# Fitting a nanobody to a HicB-like antitoxin

A tryptophan sits on a strand of our target, offering a broad aromatic surface near a helix rich in acidic residues. The target is a HicB-like antitoxin domain-containing protein from the Microgenomates group, and the binder is a 119-residue nanobody. Every structure and binding outcome here comes from computation, and nothing has been measured.

Target sequence: MRNKINQILSSNLHALLWREERWYVNECIELQLASQGKTKPEALKNLEEAIELYLEDEKVVPPKGYSDIELHNLSDMHSYA

Starting binder: EVQLVESGGGLVQPGGSLTLSCAASGFPLRYGMSAWYRQAPGKKRELVAGIFVSGSTDYMDSVKGRFTISRDNAKNSVYLQMNSLRAEDTAVYYCATGPPWLGKNEEVWGQGTLVTVSS

Folding the sequences together gives this model.
């Protein structure tokens, strides 16, 4: 368990977090694994737990995290008539 | 490939109890959130209860204290224990799981099970 957590931290994985109606949702973009919570910290903690279970159960080595991540608003790319 | 099958609905008198079951295949429920929703005729679908990866839960106010959501990871199933049922609980109940995997990032829903609370 602790070795998996250390592997996750050293892999430099990233989460996107947003609000959906009643709960916060966050997704690890490298693994495309999501989790939820009533607060931002709870959603992040639940995501970490989901990743640990996934890596252990599926015997998957954590991927190297993405570099040079950017967030773009696609509305800035569209022309309005 | 992910499928959810609800069961346990039926006709029950006010004050009665029912247990709803939701069996999942193609995806381990423990990796994501599971929830029960309901939809009464002519009404919007509404959240009833959710259970997070951690096992913590959340309930809409009108069912708190009467309904209990639970998950059995070994059976890959989620349950809704409904006690002290009222006429206003009449609805089709759906289980759902949140998006957990690559290419499966939309909610998955079952076909629903009808609960009728009537004398």
């Amino acid at each position: 368990m602790r070795n998996k957590i250390n592997q996750i931290l050293s892999s430099n994985l990233h989460a996107l977090l947003w609000r959906e109606e009643r709960w916060y949702v966050n997704e690890c973009i490298e693994l495309q694994l999501a989790s939820q919570g009533k607060t931002k910290p709870e959603a992040l903690k639940n995501l970490e737990e989901a990743i640990e279970l996934y890596l252990e159960d599926e015997k998957v080595v954590p991927p190297k995290g993405y570099s040079d991540i950017e967030l773009h608003n696609l509305s800035d790319m569209h022309s309005y008539a | 490939e992910v499928q959810l099958v609800e069961s346990g609905g039926g006709l029950v008198q006010p004050g009665g109890s029912l247990t709803l079951s939701c069996a999942a295949s193609g995806f381990p429920l423990r990796y994501g959130m599971s929830a029960w929703y309901r939809q009464a005729p002519g009404k919007k679908r509404e959240l009833v209860a959710g259970i997070f990866v951690s096992g913590s839960t959340d309930y809409m106010d009108s069912v708190k204290g009467r309904f209990t959501i639970s998950r059995d990871n070994a059976k890959n199933s989620v349950y809704l224990q409904m006690n002290s049922l009222r006429a206003e609980d009449t609805a089709v109940y759906y289980c759902a799981t949140g998006p957990p995997w690559l290419g499966k990032n939309e909610e998955v829903w079952g076909q629903g099970t009808l609960v009728t609370v009537s004398s």

Numbering runs sequentially along each chain, without an antibody scheme. Each design is compared with the parent, the best binder so far. Mutated residues belong to the binder, and the partners they touch belong to the target.

## CDR2 and CDR1 along the helix

Problem: Binder Ser56, in CDR2, hydrogen-bonds to target Glu42. Would the binder bind better or worse after Ser56→Arg?

Solution: Far worse, the prediction says. No reliable pose emerges, so we can only suppose that arginine, despite its complementary charge, is too long for this spot.

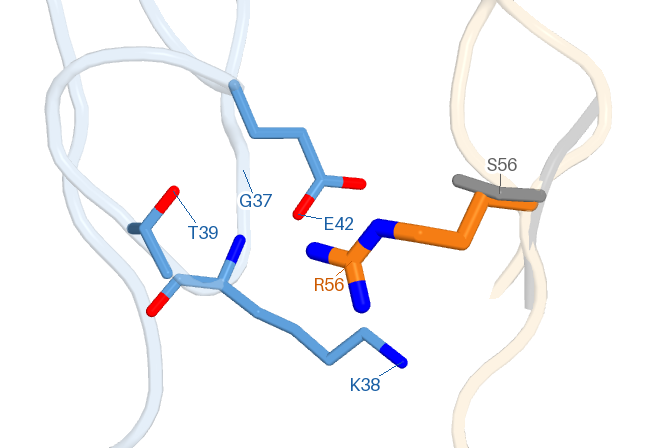
Ser56→Arg overlaid on the parent's pose near target Lys38 and Glu42, with the old side chain gray, the new one orange and target residues blue. The close-ups each come from a single predicted structure, whose polar contacts are dashed; the description keeps to bonds found in a majority of the models.

Problem: Nearby Ser54 hydrogen-bonds to target Asn46. Does Ser54→Gly favour or disfavour binding?

Solution: It favours predicted binding, and this design becomes the parent. Glycine bonds to Asn46 through its backbone, suggesting that the hydroxyl is dispensable.

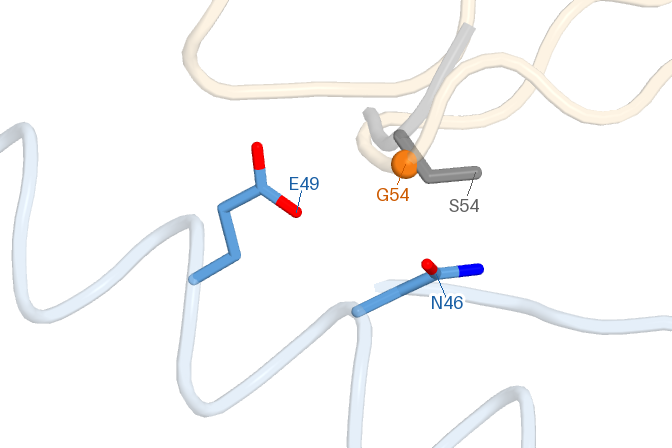
Ser54→Gly beside target Asn46 and Glu49.

Problem: Tyr31, in CDR1, lies against target Leu53, Tyr54 and Asp57 and hydrogen-bonds to Asp57 and Glu58. If we introduce Tyr31→Ser, does binding go down?

Solution: No, predicted binding goes up, and we keep the mutation. Serine only grazes Ala50 and Leu53, so contacts do not explain the gain. Perhaps accommodating the ring costs more than its contacts repay.

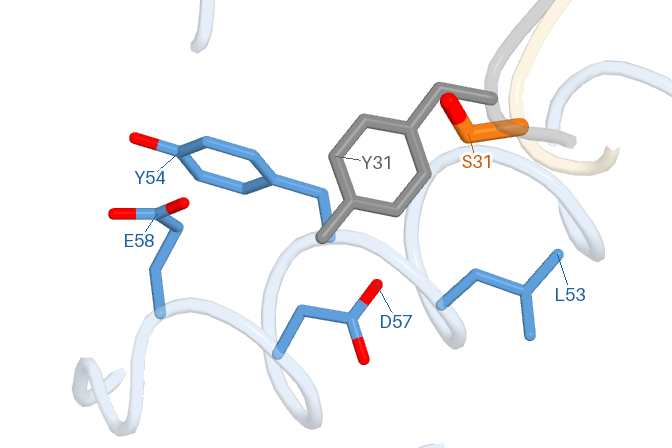
Tyr31→Ser beside target Leu53, Tyr54, Asp57 and Glu58.

Problem: Gly54 holds target Asn46 by a backbone hydrogen bond. Does Gly54→Gln enhance binding?

Solution: No, it sharply reduces predicted binding. Glutamine keeps that bond, rests against Lys45, Asn46 and Glu49, and hydrogen-bonds to Glu49. But the pose shifts, so these contacts may come at the expense of the overall fit.

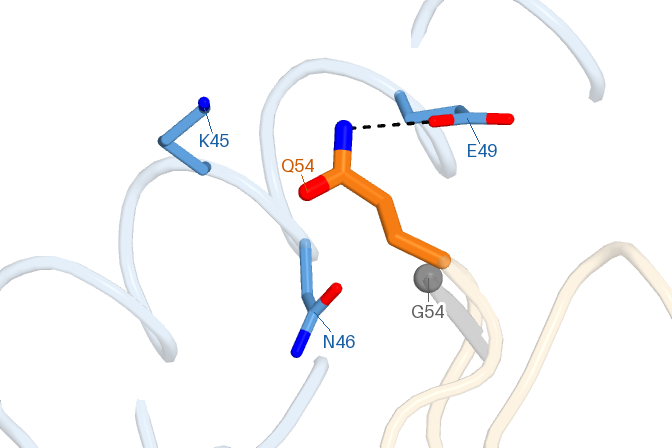
Gly54→Gln beside target Lys45, Asn46 and Glu49.

## The strand face and the neighbouring helix

Problem: Phe52, in CDR2, lies against the target's tryptophan, Trp23, along with Gln36, Gly37 and Lys38. Is binding lower or higher after Phe52→Tyr?

Solution: Much lower, as modelled, with no dependable pose. Tyrosine adds only a hydroxyl, which suggests a snug site with no room or partner for it.

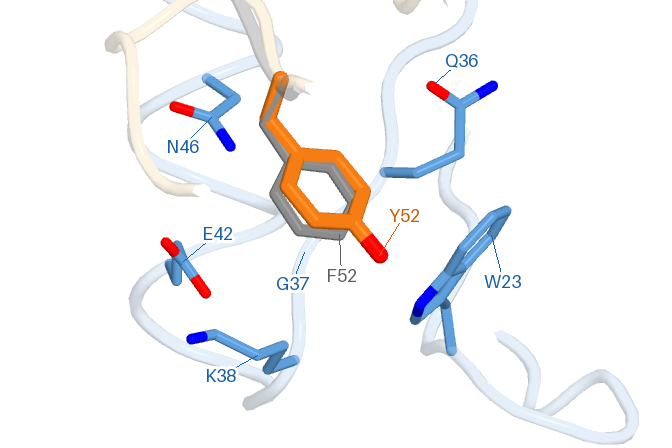
Phe52→Tyr overlaid on the parent's pose near target Trp23, Gln36, Gly37 and Lys38.

Problem: Gly98, in CDR3, has no consistent contact with the target. How does Gly98→Trp compare with the parent?

Solution: It probably outperforms the parent, and we carry it forward. Tryptophan merely brushes Gln36, which hardly explains the predicted gain. It may instead steady the loop by replacing a flexible glycine.

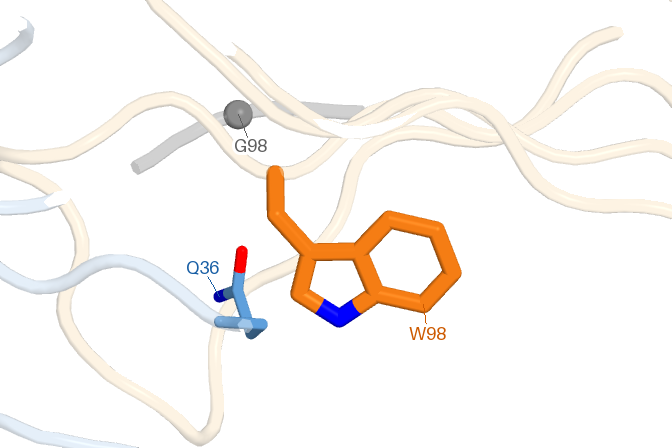
Gly98→Trp beside target Gln36.

Problem: Arg30, in CDR1, leans on target Leu53. Would the binder bind better or worse after Arg30→Phe?

Solution: Worse, by prediction. Phenylalanine also leans on Leu53, and binder framework residue Leu47 gains contact with target Arg22. Packing gives no clear reason, though arginine's charge may suit the acidic helix.

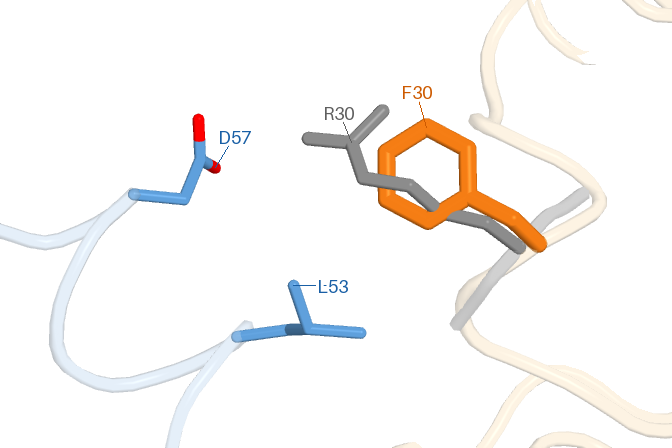
Arg30→Phe beside target Leu53 and Asp57.

Problem: Return to Phe52, seated against target Trp23 and the stretch from Gln36 to Lys38. Does Phe52→Trp favour or disfavour binding?

Solution: It strongly disfavours predicted binding. The larger ring keeps those neighbours, and binder Ser31, Trp98 and Lys104 gain contacts. However, binder Thr57 and Tyr59 lose their backbone hydrogen bonds to target Lys38 and Arg22, and binder Asp58 loses its salt bridge to Arg22. The extra bulk seems to pry this part of CDR2 away.

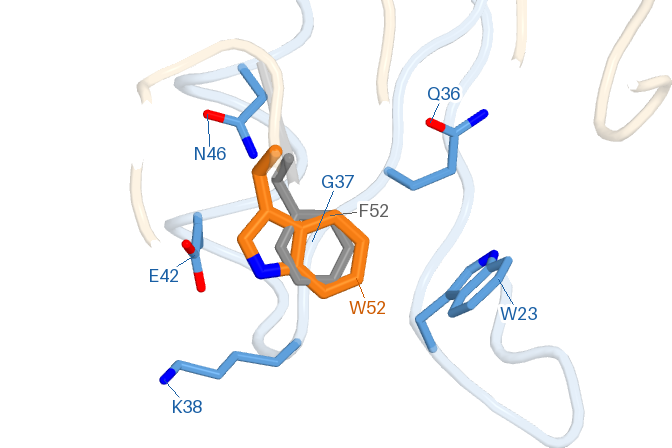
Phe52→Trp beside target Trp23, Gln36, Gly37 and Lys38.

Problem: Val53, in CDR2, nestles against Asn46 and Glu49 on the target helix. If we introduce Val53→His, does binding go down?

Solution: Yes, predicted binding drops steeply. Histidine touches the same pair, and binder Leu47 reaches target Arg22, so the contacts leave the loss unexplained. A compact, nonpolar side chain may simply fit better than a polar ring.

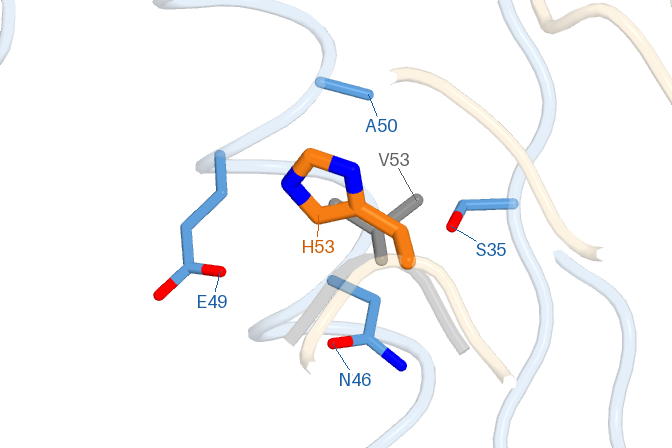
Val53→His beside target Asn46, Glu49 and Ala50.

## The CDR1 and CDR3 flanks

Problem: Ser31 lightly touches target Ala50, Leu53 and Asp57. Does Ser31→Ala enhance binding?

Solution: No, predicted binding is essentially unaltered, and serine stays. Alanine still skims Ala50 and Leu53, so the hydroxyl apparently contributes little.

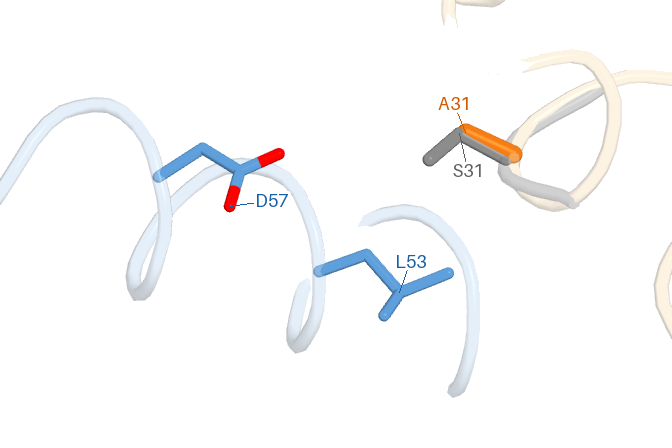
Ser31→Ala beside target Leu53 and Asp57.

Problem: Lys104, in CDR3, rests on Trp18 of a target strand. Is binding lower or higher after Lys104→Tyr?

Solution: Neither; it is predicted to be about the same, and lysine stays. Tyrosine touches both Trp18 and Val25, but the added nonpolar contact seems to bring no net benefit.

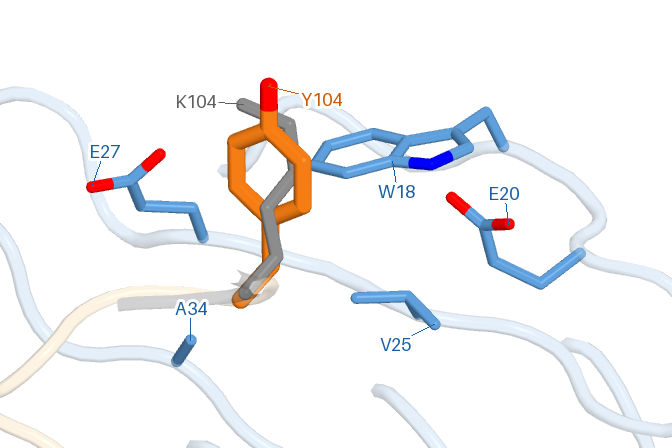
Lys104→Tyr beside target Trp18 and Val25.

Problem: Ser31 makes only glancing contact with target Ala50, Leu53 and Asp57. How does Ser31→Arg compare with the parent?

Solution: It probably matches the parent, which we retain. Arginine lies against Leu53 and forms salt bridges with Asp57 and Glu58. Elsewhere, binder Leu47 gains target Arg22 while binder Val53 loses target Asn46. The bridges may only just repay the cost of shedding water and ordering a long side chain.

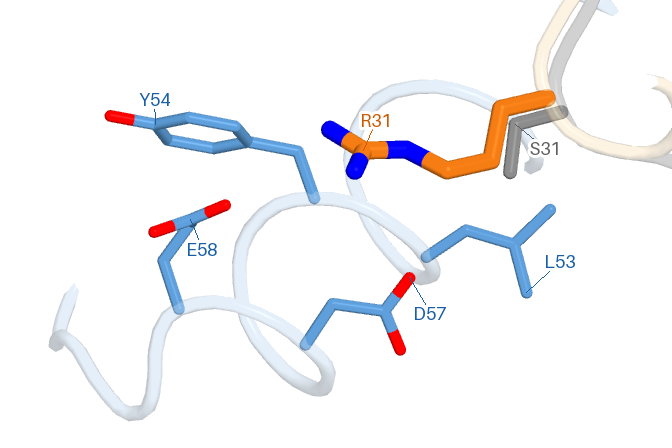
Ser31→Arg beside target Leu53, Asp57 and Glu58.

Problem: Consider again Lys104, lying on target Trp18. Would the binder bind better or worse after Lys104→Ser?

Solution: Neither; binding is expected to be similar, so the parent stands. Serine keeps the Trp18 contact and hydrogen-bonds to Glu27. With such different side chains faring alike, the position looks permissive.

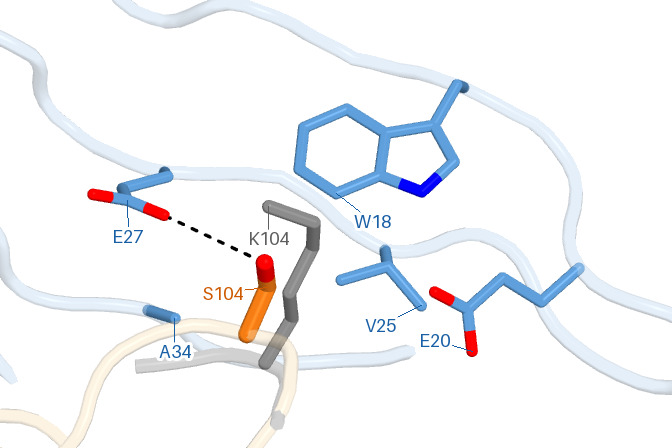
Lys104→Ser beside target Trp18 and Glu27.

## Around target Asn46 and Gln36

Problem: Gly54 meets target Asn46 through its backbone. Does Gly54→Lys favour or disfavour binding?

Solution: It does neither in the prediction, and glycine stays. Lysine keeps the backbone bond, lies along Lys45, Asn46 and Glu49, and forms a salt bridge with Glu49. Binder Leu47 also gains target Arg22, and binder Asn105 gains target Val25 and Gln36. Size alone therefore cannot explain glutamine's result; lysine's charge may offset the cost of adding a side chain.

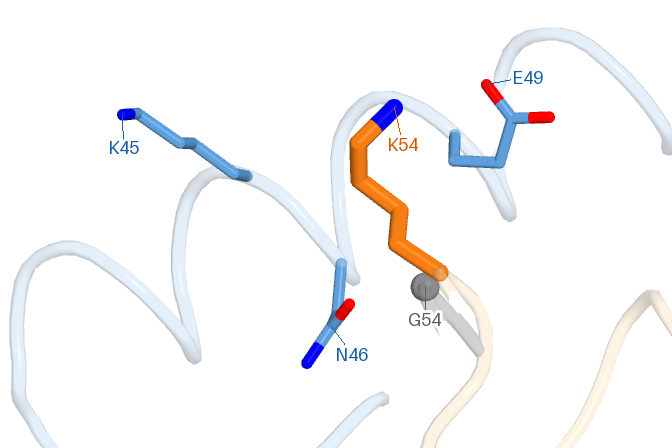
Gly54→Lys beside target Lys45, Asn46 and Glu49.

Problem: The Phe52 ring covers target Trp23, Gln36, Gly37 and Lys38. If we introduce Phe52→Arg, does binding go down?

Solution: Yes, computed binding falls a long way, and no trustworthy pose remains. Arginine presumably fills the ring's space poorly while bringing positive charge close to Lys38.

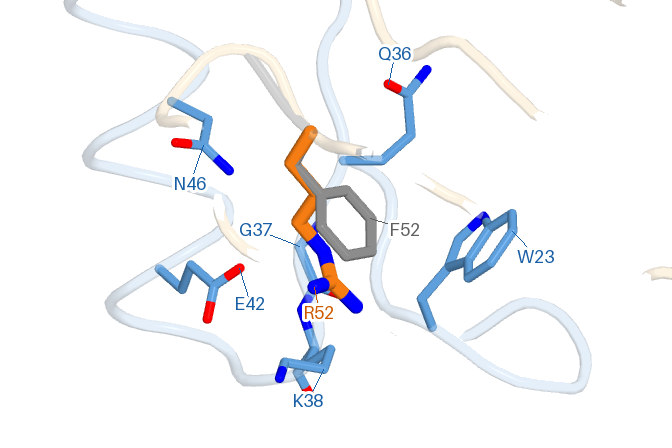
Phe52→Arg overlaid on the parent's pose near target Trp23, Gln36 and Lys38.

Problem: Met33, in CDR1, presses against target Trp23 and Gln36. Does Met33→Asn enhance binding?

Solution: No, it greatly reduces predicted binding. Asparagine hydrogen-bonds to Ser35 and Gln36, including the latter's backbone, and binder Trp98 settles against Trp23 and Gln36. Meanwhile, binder Gly54 loses its bond to target Asn46. The new polar bonds seem a poor substitute for methionine's nonpolar packing.

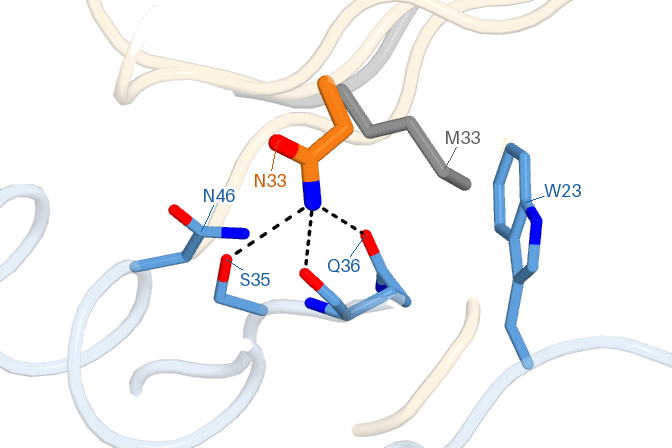
Met33→Asn beside target Trp23, Ser35 and Gln36.

Problem: Gly54 offers target Asn46 only a backbone hydrogen bond. Is binding lower or higher after Gly54→Ser?

Solution: Lower, as modelled, agreeing with our earlier comparison of these residues. Serine bonds to Asn46 through both backbone and side chain, and binder Asn105 gains target Glu20, Val25 and Gln36. These contacts do not account for the loss; glycine may let the loop turn more comfortably.

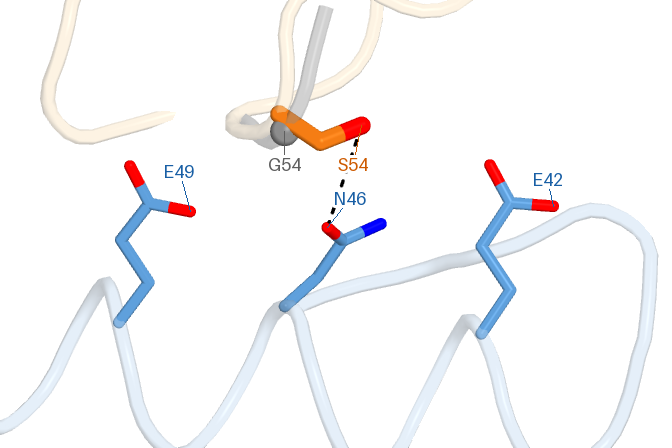
Gly54→Ser beside target Glu42, Asn46 and Glu49.

## The whole interface

The best design carries Tyr31→Ser, Ser54→Gly and Gly98→Trp. It ranks far above the start, and its interface is predicted with moderate confidence.

Final binder: EVQLVESGGGLVQPGGSLTLSCAASGFPLRSGMSAWYRQAPGKKRELVAGIFVGGSTDYMDSVKGRFTISRDNAKNSVYLQMNSLRAEDTAVYYCATWPPWLGKNEEVWGQGTLVTVSS

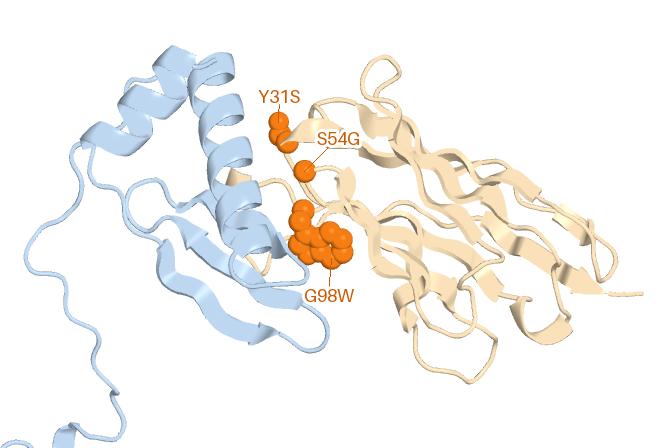
The final complex, with the target pale blue, the binder pale orange and the side chains that differ from the start as orange spheres.

What, then, does this target want? Against target Trp23 and Gln36, the predictions favour closely fitted nonpolar side chains, binder Phe52 and Met33. Along the helix they favour a compact CDR2, with Val53, Gly54 and Ser56, although lysine is tolerated at 54. They also appear to favour preserving the polar links from binder Thr57, Asp58 and Tyr59 to target Lys38 and Arg22.

Elsewhere on the binder, they prefer arginine to phenylalanine at 30 and tryptophan to glycine at 98. Serine, alanine or arginine serves at 31, and lysine, tyrosine or serine at 104. They argue against tyrosine at 31, asparagine at 33, a larger or more polar residue at 52, histidine at 53, glutamine or serine at 54, and arginine at 56. Above all, they favour protecting the fit around target Trp23 and Asn46 over collecting extra contacts.